Side-chain substitutions in a minibinder against a Pedobacter DUF4382 domain

The site on this Pedobacter DUF4382 domain-containing protein is mostly β-strand, with leucines and aromatic rings interspersed among threonines, amides and charged groups. A helical binder must cover the nonpolar patches without stranding the polar groups between them. All structures and binding effects here are predictions from modelled complexes, not measurements.

Target sequence: MMLTVLLTTLTITSCSKKDDDATNDGSFHLNAKIGSKDRTFSDLRARWVDGGNYLEITGRVSSNEWLTITVLNQTTRVPIGKYNLDDNTPFSLLTTYTLIENNTQKNYTASRATVWPDLFNLEITKIDNNVVEGKFTGTLVIGSGLTTLETITVENGSFSVPFK

Starting binder, 80 residues: VDDDDDDDDLFELFRRFNKGILYLEQAIDNGDDEKVKEVISELLEIAEELAERRGDPKDYDSLVDMVNNVYERAVRRKSQ

In silico complex, binder last:
Amino acid sequence: MMLTVLLTTLTITSCSKKDDDATNDGSFHLNAKIGSKDRTFSDLRARWVDGGNYLEITGRVSSNEWLTITVLNQTTRVPIGKYNLDDNTPFSLLTTYTLIENNTQKNYTASRATVWPDLFNLEITKIDNNVVEGKFTGTLVIGSGLTTLETITVENGSFSVPFK
Amino acid sequence: VDDDDDDDDLFELFRRFNKGILYLEQAIDNGDDEKVKEVISELLEIAEELAERRGDPKDYDSLVDMVNNVYERAVRRKSQ
Repeated sequence: MMLTVLLTTLTITSCSKKDDDATNDGSFHLNAKIGSKDRTFSDLRARWVDGGNYLEITGRVSSNEWLTITVLNQTTRVPIGKYNLDDNTPFSLLTTYTLIENNTQKNYTASRATVWPDLFNLEITKIDNNVVEGKFTGTLVIGSGLTTLETITVENGSFSVPFK
Repeated sequence: VDDDDDDDDLFELFRRFNKGILYLEQAIDNGDDEKVKEVISELLEIAEELAERRGDPKDYDSLVDMVNNVYERAVRRKSQ
């Protein structure tokens, strides 16, 4: 077993730098301040569910922490614009921030299905076949029936997420 | 193979419930009463299965309340 194997190992260490030389445009991101913490999400994916009009944008901090932003209208895909839960547009919004701690899953949600003080503001600034970009803010809730048990704020939300 | 559907039936059920909530909202906005009934029936079936798989009966009541909130919130707001 030769020095060649050892050199290959060193080359492997060098090769990992090649993928990080800003070839991912540095533009893909999903970030927000959630609660008291700045969060950077990875494993970014946008998709039209079932090839229809259901936009789903996802990202993960870890296997135990992720964000899902969804937008739907039955007759058309969402265009560039500003949206919120209370607006007069035909687009329905639902956003969930999920945490798993000590084998317990929490789902903080904002939608018309949840109760005050939920809030979600979404701006889509670019959407094409390759990417969806925008900004968001909100207040997501955990409820039990009509009772609000917890809230968490979402501030400075920003995304540029590839369709996959 | 992360988040493999084989081991995350609960996660997939929750995604289906959330999708159903959005479709319910759309059906209400369109005034499609038959679609509203169909989607509510599906949501209640999913809610029952979610509560069974988690082993927490409070989950069912919470999910039913979410379905009711969609209806009340959309119908009352639409009067504007």

Each trial is compared with the reference, the best design so far, which is initially the starting binder. Residues belong to the binder unless marked as the target's.

Trial 1. E25H/R73Y/R77P replaces E25, which pairs with target R112; R73, which pairs with target D86 and D118; and R77, which hydrogen-bonds to the backbone of target D87. The variant is predicted to bind worse. No reliable pose emerges. Lost salt bridges or a proline in helix 3 could be responsible.

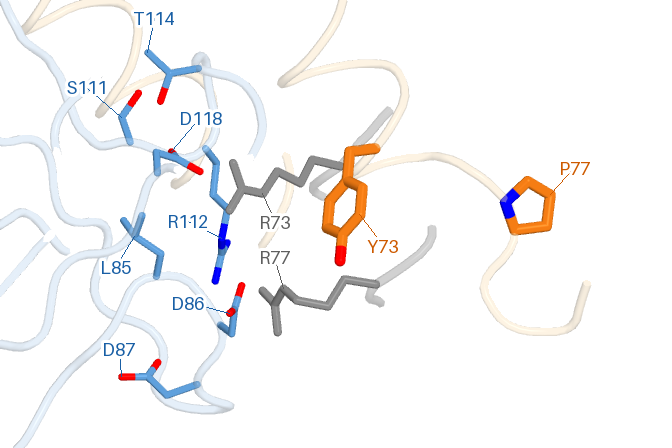
R73Y/R77P laid onto the reference pose near target D86, D87, R112 and D118, with old side chains gray, new ones orange and target residues blue. These views use one predicted model apiece and draw its polar contacts as dashes; a bond that most other predictions lack is treated as absent in the text.

Trial 2. M66Q exchanges a helix 3 methionine resting on target A113. Predicted affinity is higher, and the variant becomes the reference. Q66 only grazes target T109, and R73 loses a hydrogen bond to the backbone of target T114. An amide may suit this polar edge, but the contacts do not explain the gain.

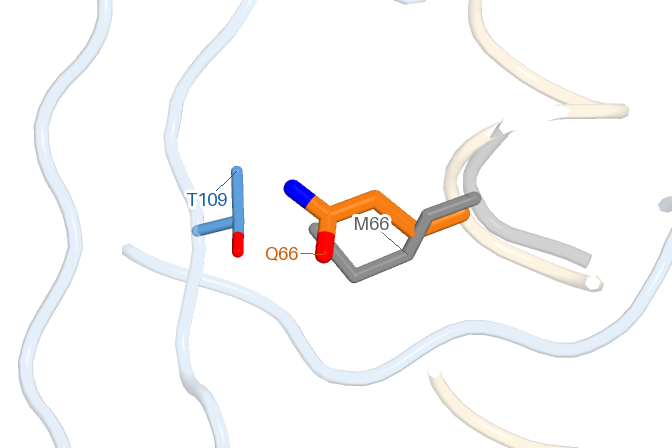
M66Q near target T109, with the old binder laid onto the new pose.

Trial 3. R15P/R77Y removes two arginines: R15 forms a salt bridge with target E56 beside target R47, and R77 lies near the like-charged target R112. Predicted affinity is much lower. The complex cannot be placed confidently, plausibly because proline disrupts helix 1, although neither substitution is isolated.

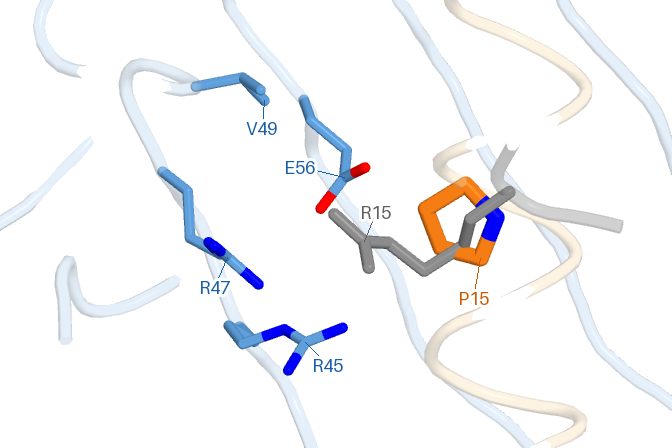
R15P with target R45, R47, V49 and E56.

Trial 4. L10I/L22A/D65E combines changes at L10, which brushes target W66 and I100; L22, which nestles among target Y54, T70, V71, L72, S92 and L94; and D65, which skims target S144. This design is predicted to bind far worse. Its pose is uncertain, and the loss of leucine's bulk at 22 is the likeliest cause.

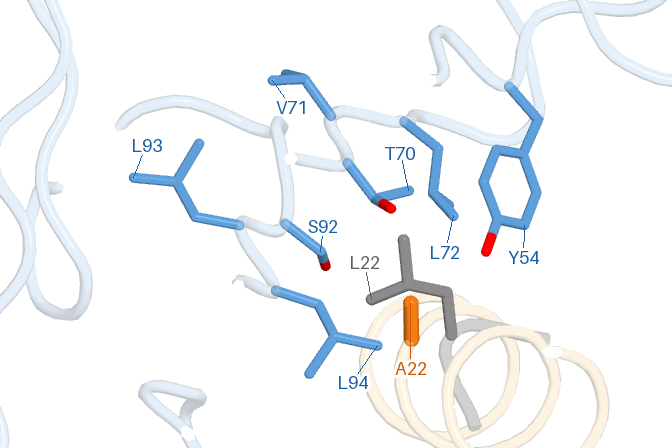
L22A with target Y54, T70, L72 and L94.

Trial 5. In N18L/Y23L, leucines replace N18, which lies against target L94 and hydrogen-bonds to target T96, and Y23, which rests on target Y54 and L72. Predicted affinity falls sharply. No dependable pose results. Leucine supplies neither the amide's hydrogen bond nor the ring's broad face, and either loss may matter.

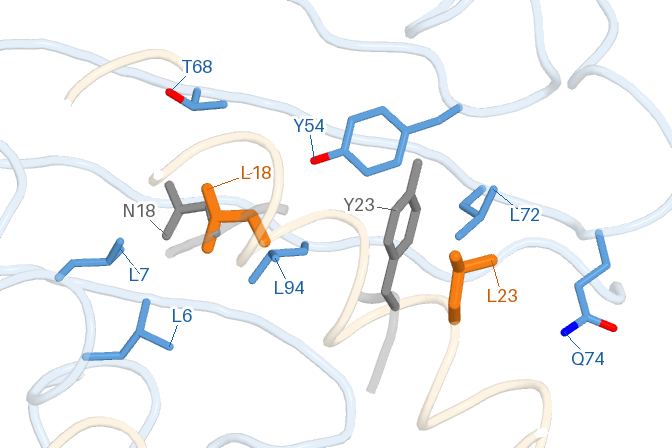
N18L/Y23L with target Y54, T68, L72 and L94.

Trial 6. F11L/Y23Q/D65E alters F11, which covers target T58, R60 and W66, along with Y23 on target Y54 and L72 and D65 near target S144. The variant is predicted to bind much worse. L11 hardly reaches target W66, and Q23 has no persistent contact. E65 gains hydrogen bonds to target S144 and G145, which apparently cannot offset the lost aromatic packing.

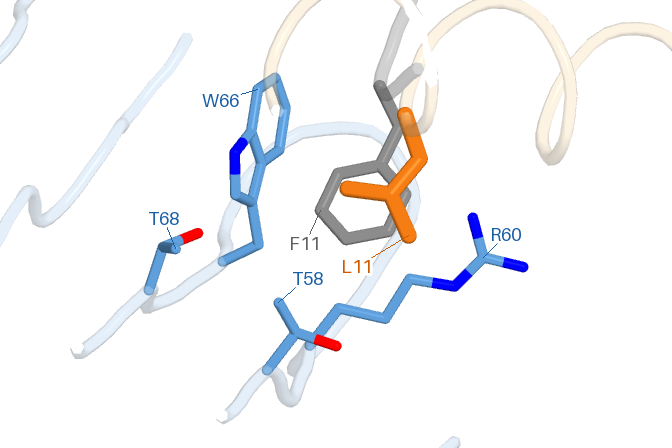
F11L with target T58, R60 and W66.

Trial 7. D8Q/L22Y removes the salt bridge from D8 to target R60 and enlarges L22, which sits between target Y54, L72 and L94. Predicted affinity is far lower. The binder finds no convincing pose. Tyrosine may be too large for the leucine's niche, though the lost charge could contribute.

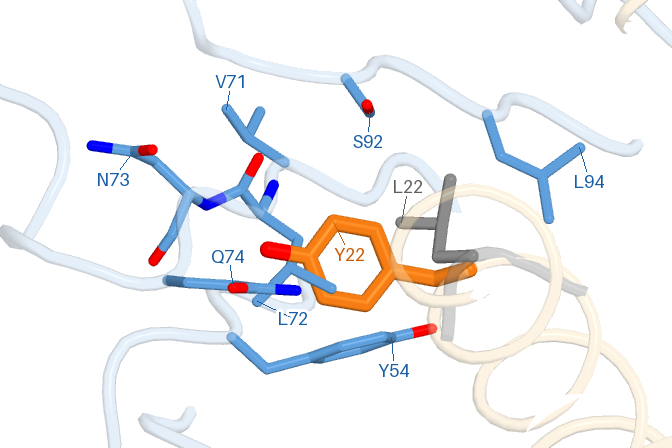
L22Y laid onto the reference pose, with target Y54, L72, S92 and L94.

Trial 8. D8Y/F14Y/R73T changes D8, paired with target R60; F14, lying on target W66, Q105 and N107; and R73, hydrogen-bonded to the backbone of target S111 and R112. The design is predicted to bind better, and all three substitutions are carried forward. Y14 keeps the ring's contacts, reaches target T98 and hydrogen-bonds to target Q105. T73 settles against target A113 and T114, while Y8 has no lasting contact. Y23 also gains a hydrogen bond to target D50. The hydroxyl at 14 plausibly helps, but credit cannot be apportioned.

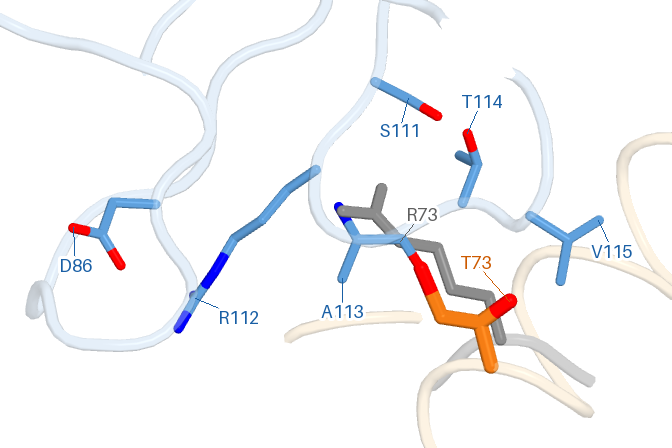
R73T with target S111, R112, A113 and T114.

Trial 9. L22A alone shortens the leucine that contacts target Y54, T70, L72, S92 and L94. Predicted affinity drops steeply. With no reliable pose remaining, L22 looks like an anchor whose space a methyl group cannot fill. This loss could by itself account for trial 4.

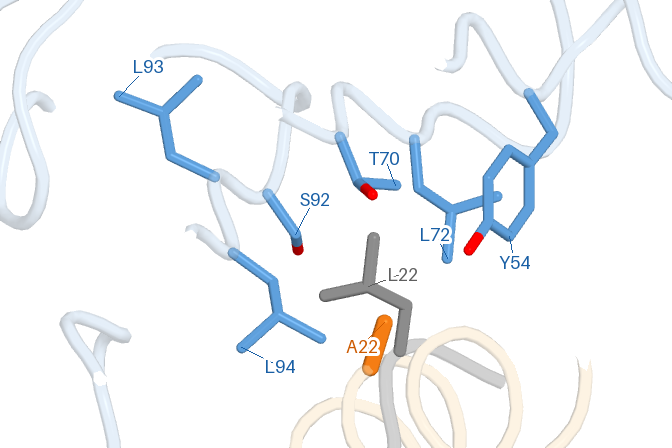
L22A with target Y54, T70, L72, S92 and L94.

Trial 10. F11D/N18W replaces the ring over target T58, R60 and W66 and the amide bonded to target T96. The pair is predicted to bind far worse. D11 forms a salt bridge with target R60, and W18 lies on target L94, T96 and N107. However, the binder shifts, and R15 loses its salt bridge with target E56. The bulky indole may displace a helix that F11 no longer steadies.

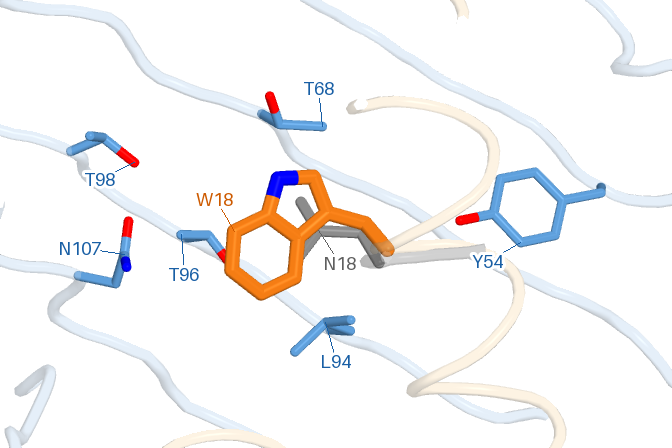
N18W with target L94, T96 and N107.

Trial 11. F11I substitutes a branched aliphatic side chain for the ring spanning target T58, R60 and W66. Predicted affinity is much lower. Of these partners I11 retains only W66, and Y14 loses contact with target T98. Hydrophobicity alone seems insufficient without phenylalanine's flat shape and reach.

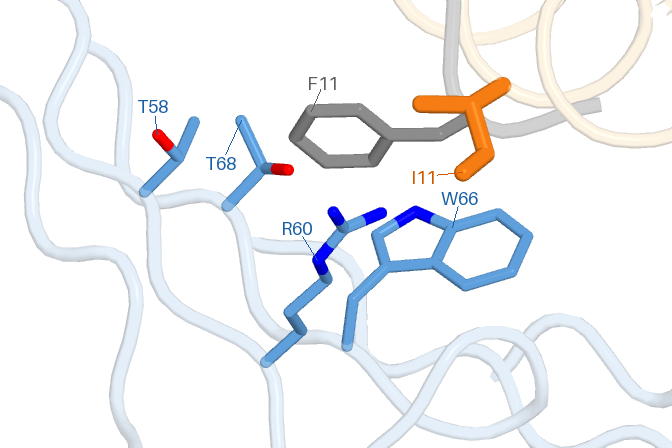
F11I with target T58, R60 and W66.

Trial 12. Y14L replaces the tyrosine that lies across target W66, T98, Q105 and N107 and hydrogen-bonds to Q105. The variant is predicted to bind much worse, and its placement is uncertain. Since phenylalanine also supports a pose here, the ring probably matters more than the hydroxyl.

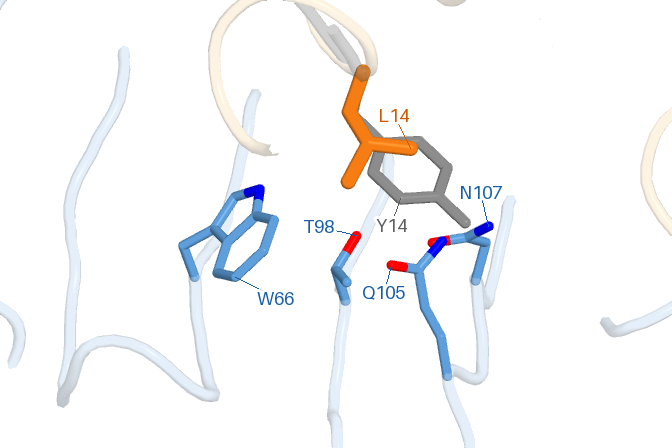
Y14L with target W66, T98, Q105 and N107.

Trial 13. N18Q adds a methylene to the amide that touches target L94 and hydrogen-bonds to target T96. Predicted affinity is far lower. Q18 nevertheless keeps both partners and adds hydrogen bonds to target T70 and the backbone of target T68 and L94, while Y23 loses its bond to target D50. The contacts do not readily explain so large a penalty.

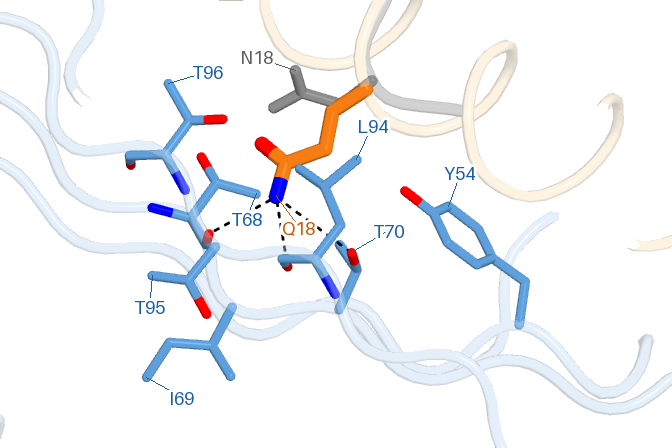
N18Q with target T68, T70, L94 and T96.

Trial 14. F11Y adds a hydroxyl to the ring seated on target T58, R60 and W66. This design is predicted to bind far worse. Y11 stays on target W66 but leaves the other two, suggesting that the hydroxyl prevents the ring from seating as phenylalanine does.

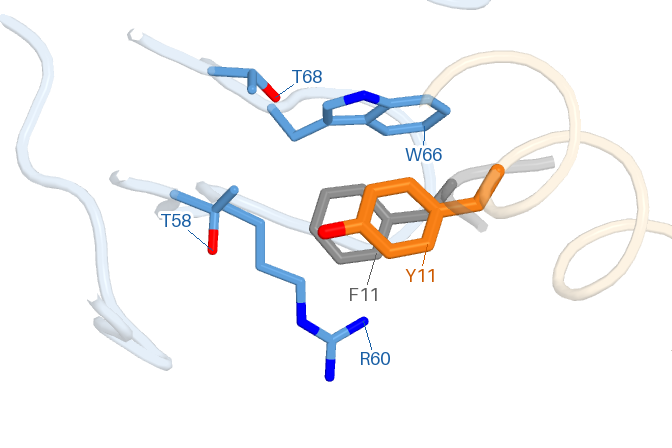
F11Y with target T58, R60 and W66.

Trial 15. N18Q/L22I/L63N changes N18 at target L94 and T96, L22 in its hydrophobic niche, and L63, which has no regular target contact. Predicted affinity falls greatly. In a shifted pose, I22 loses target T70 and L72, Q18 still bonds to target T96, and N63 hydrogen-bonds to target Q105 and N107. Isoleucine's branching may fit poorly, but N18Q is already costly alone.

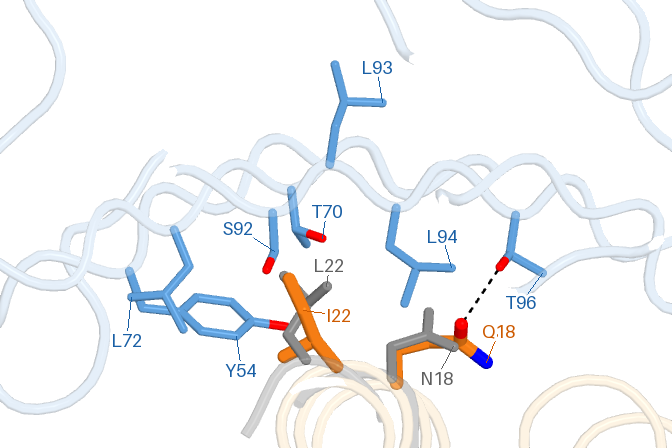
N18Q/L22I with target Y54, T70, L72, L94 and T96.

Trial 16. F11I/N18L places aliphatic side chains where F11 meets target T58, R60 and W66 and N18 bonds to target T96. The variant is predicted to bind much worse. Unlike F11I alone, it yields no credible pose, which hints that N18 helps to position the helix.

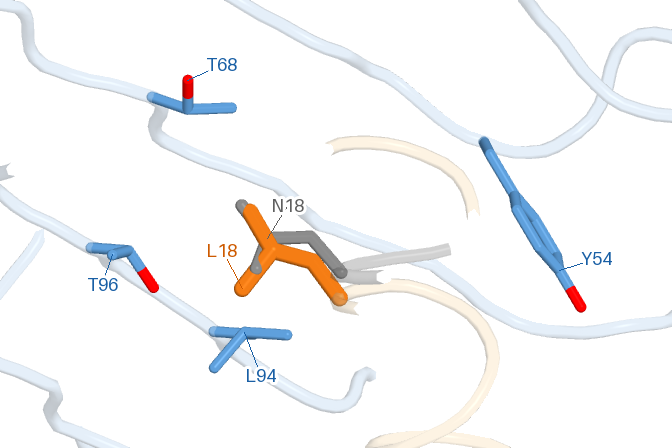
N18L with target Y54, T68, L94 and T96.

Trial 17. R54Y/N69H replaces R54 in helix 2, which touches target Q105, and N69 in helix 3, which touches target W116. Predicted affinity is higher, making this the reference. Both contacts persist. The binder's Y54 now also reaches target I100, while H69 adds target V115 and a hydrogen bond to the backbone of target G145. Either ring, or both, may help by covering nonpolar surface at the interface's margins.

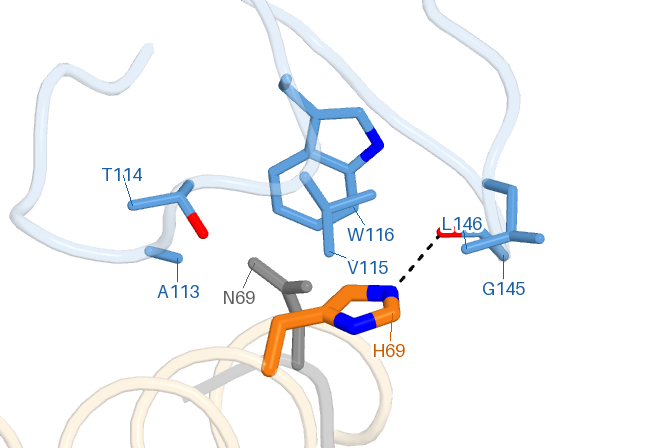
N69H with target V115, W116 and G145.

Trial 18. F11H/E25M replaces F11, on target T58, R60 and W66, and E25, which hydrogen-bonds to target S92 and pairs with target R112. The design is predicted to bind far worse. The pose moves, leaving H11 on target R60 alone and M25 against target L94 and S111. N18 also loses its bond to target T96. Reduced ring packing and the missing salt bridge may both contribute.

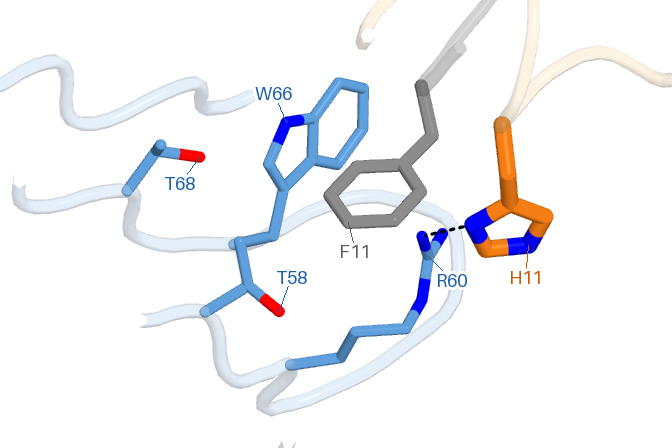
F11H with target T58, R60 and W66.

The best design is that of trial 17, carrying D8Y/F14Y/R54Y/M66Q/N69H/R73T. It has a confidently modelled interface and is predicted to bind far better than the starting binder.

Final sequence: VDDDDDDYDLFELYRRFNKGILYLEQAIDNGDDEKVKEVISELLEIAEELAERYGDPKDYDSLVDQVNHVYETAVRRKSQ

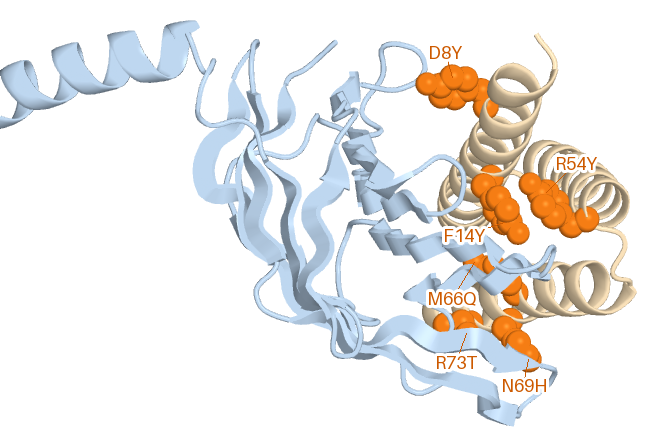
The final complex, with the target pale blue, the binder pale orange and side chains that differ from the start as orange spheres.

The predictions favor an interface carried by helix 1: phenylalanine at 11 over target T58, R60 and W66; an aromatic ring, plausibly best tyrosine, at 14 beside target Q105; a short amide at 18 for target T96; and leucine at 22 among target Y54, L72 and L94. R15, Y23 and E25 appear worth keeping for target E56, D50 and R112, respectively, though none is tested alone. The margins offer more freedom, favoring glutamine at 66, rings at 54 and 69 as a pair, and accepting threonine at 73. The predictions argue against reshaping 11, 18 or 22, even conservatively, against removing the ring at 14, and probably against helical prolines. Extra hydrogen bonds do not appear to compensate for disturbing these central positions.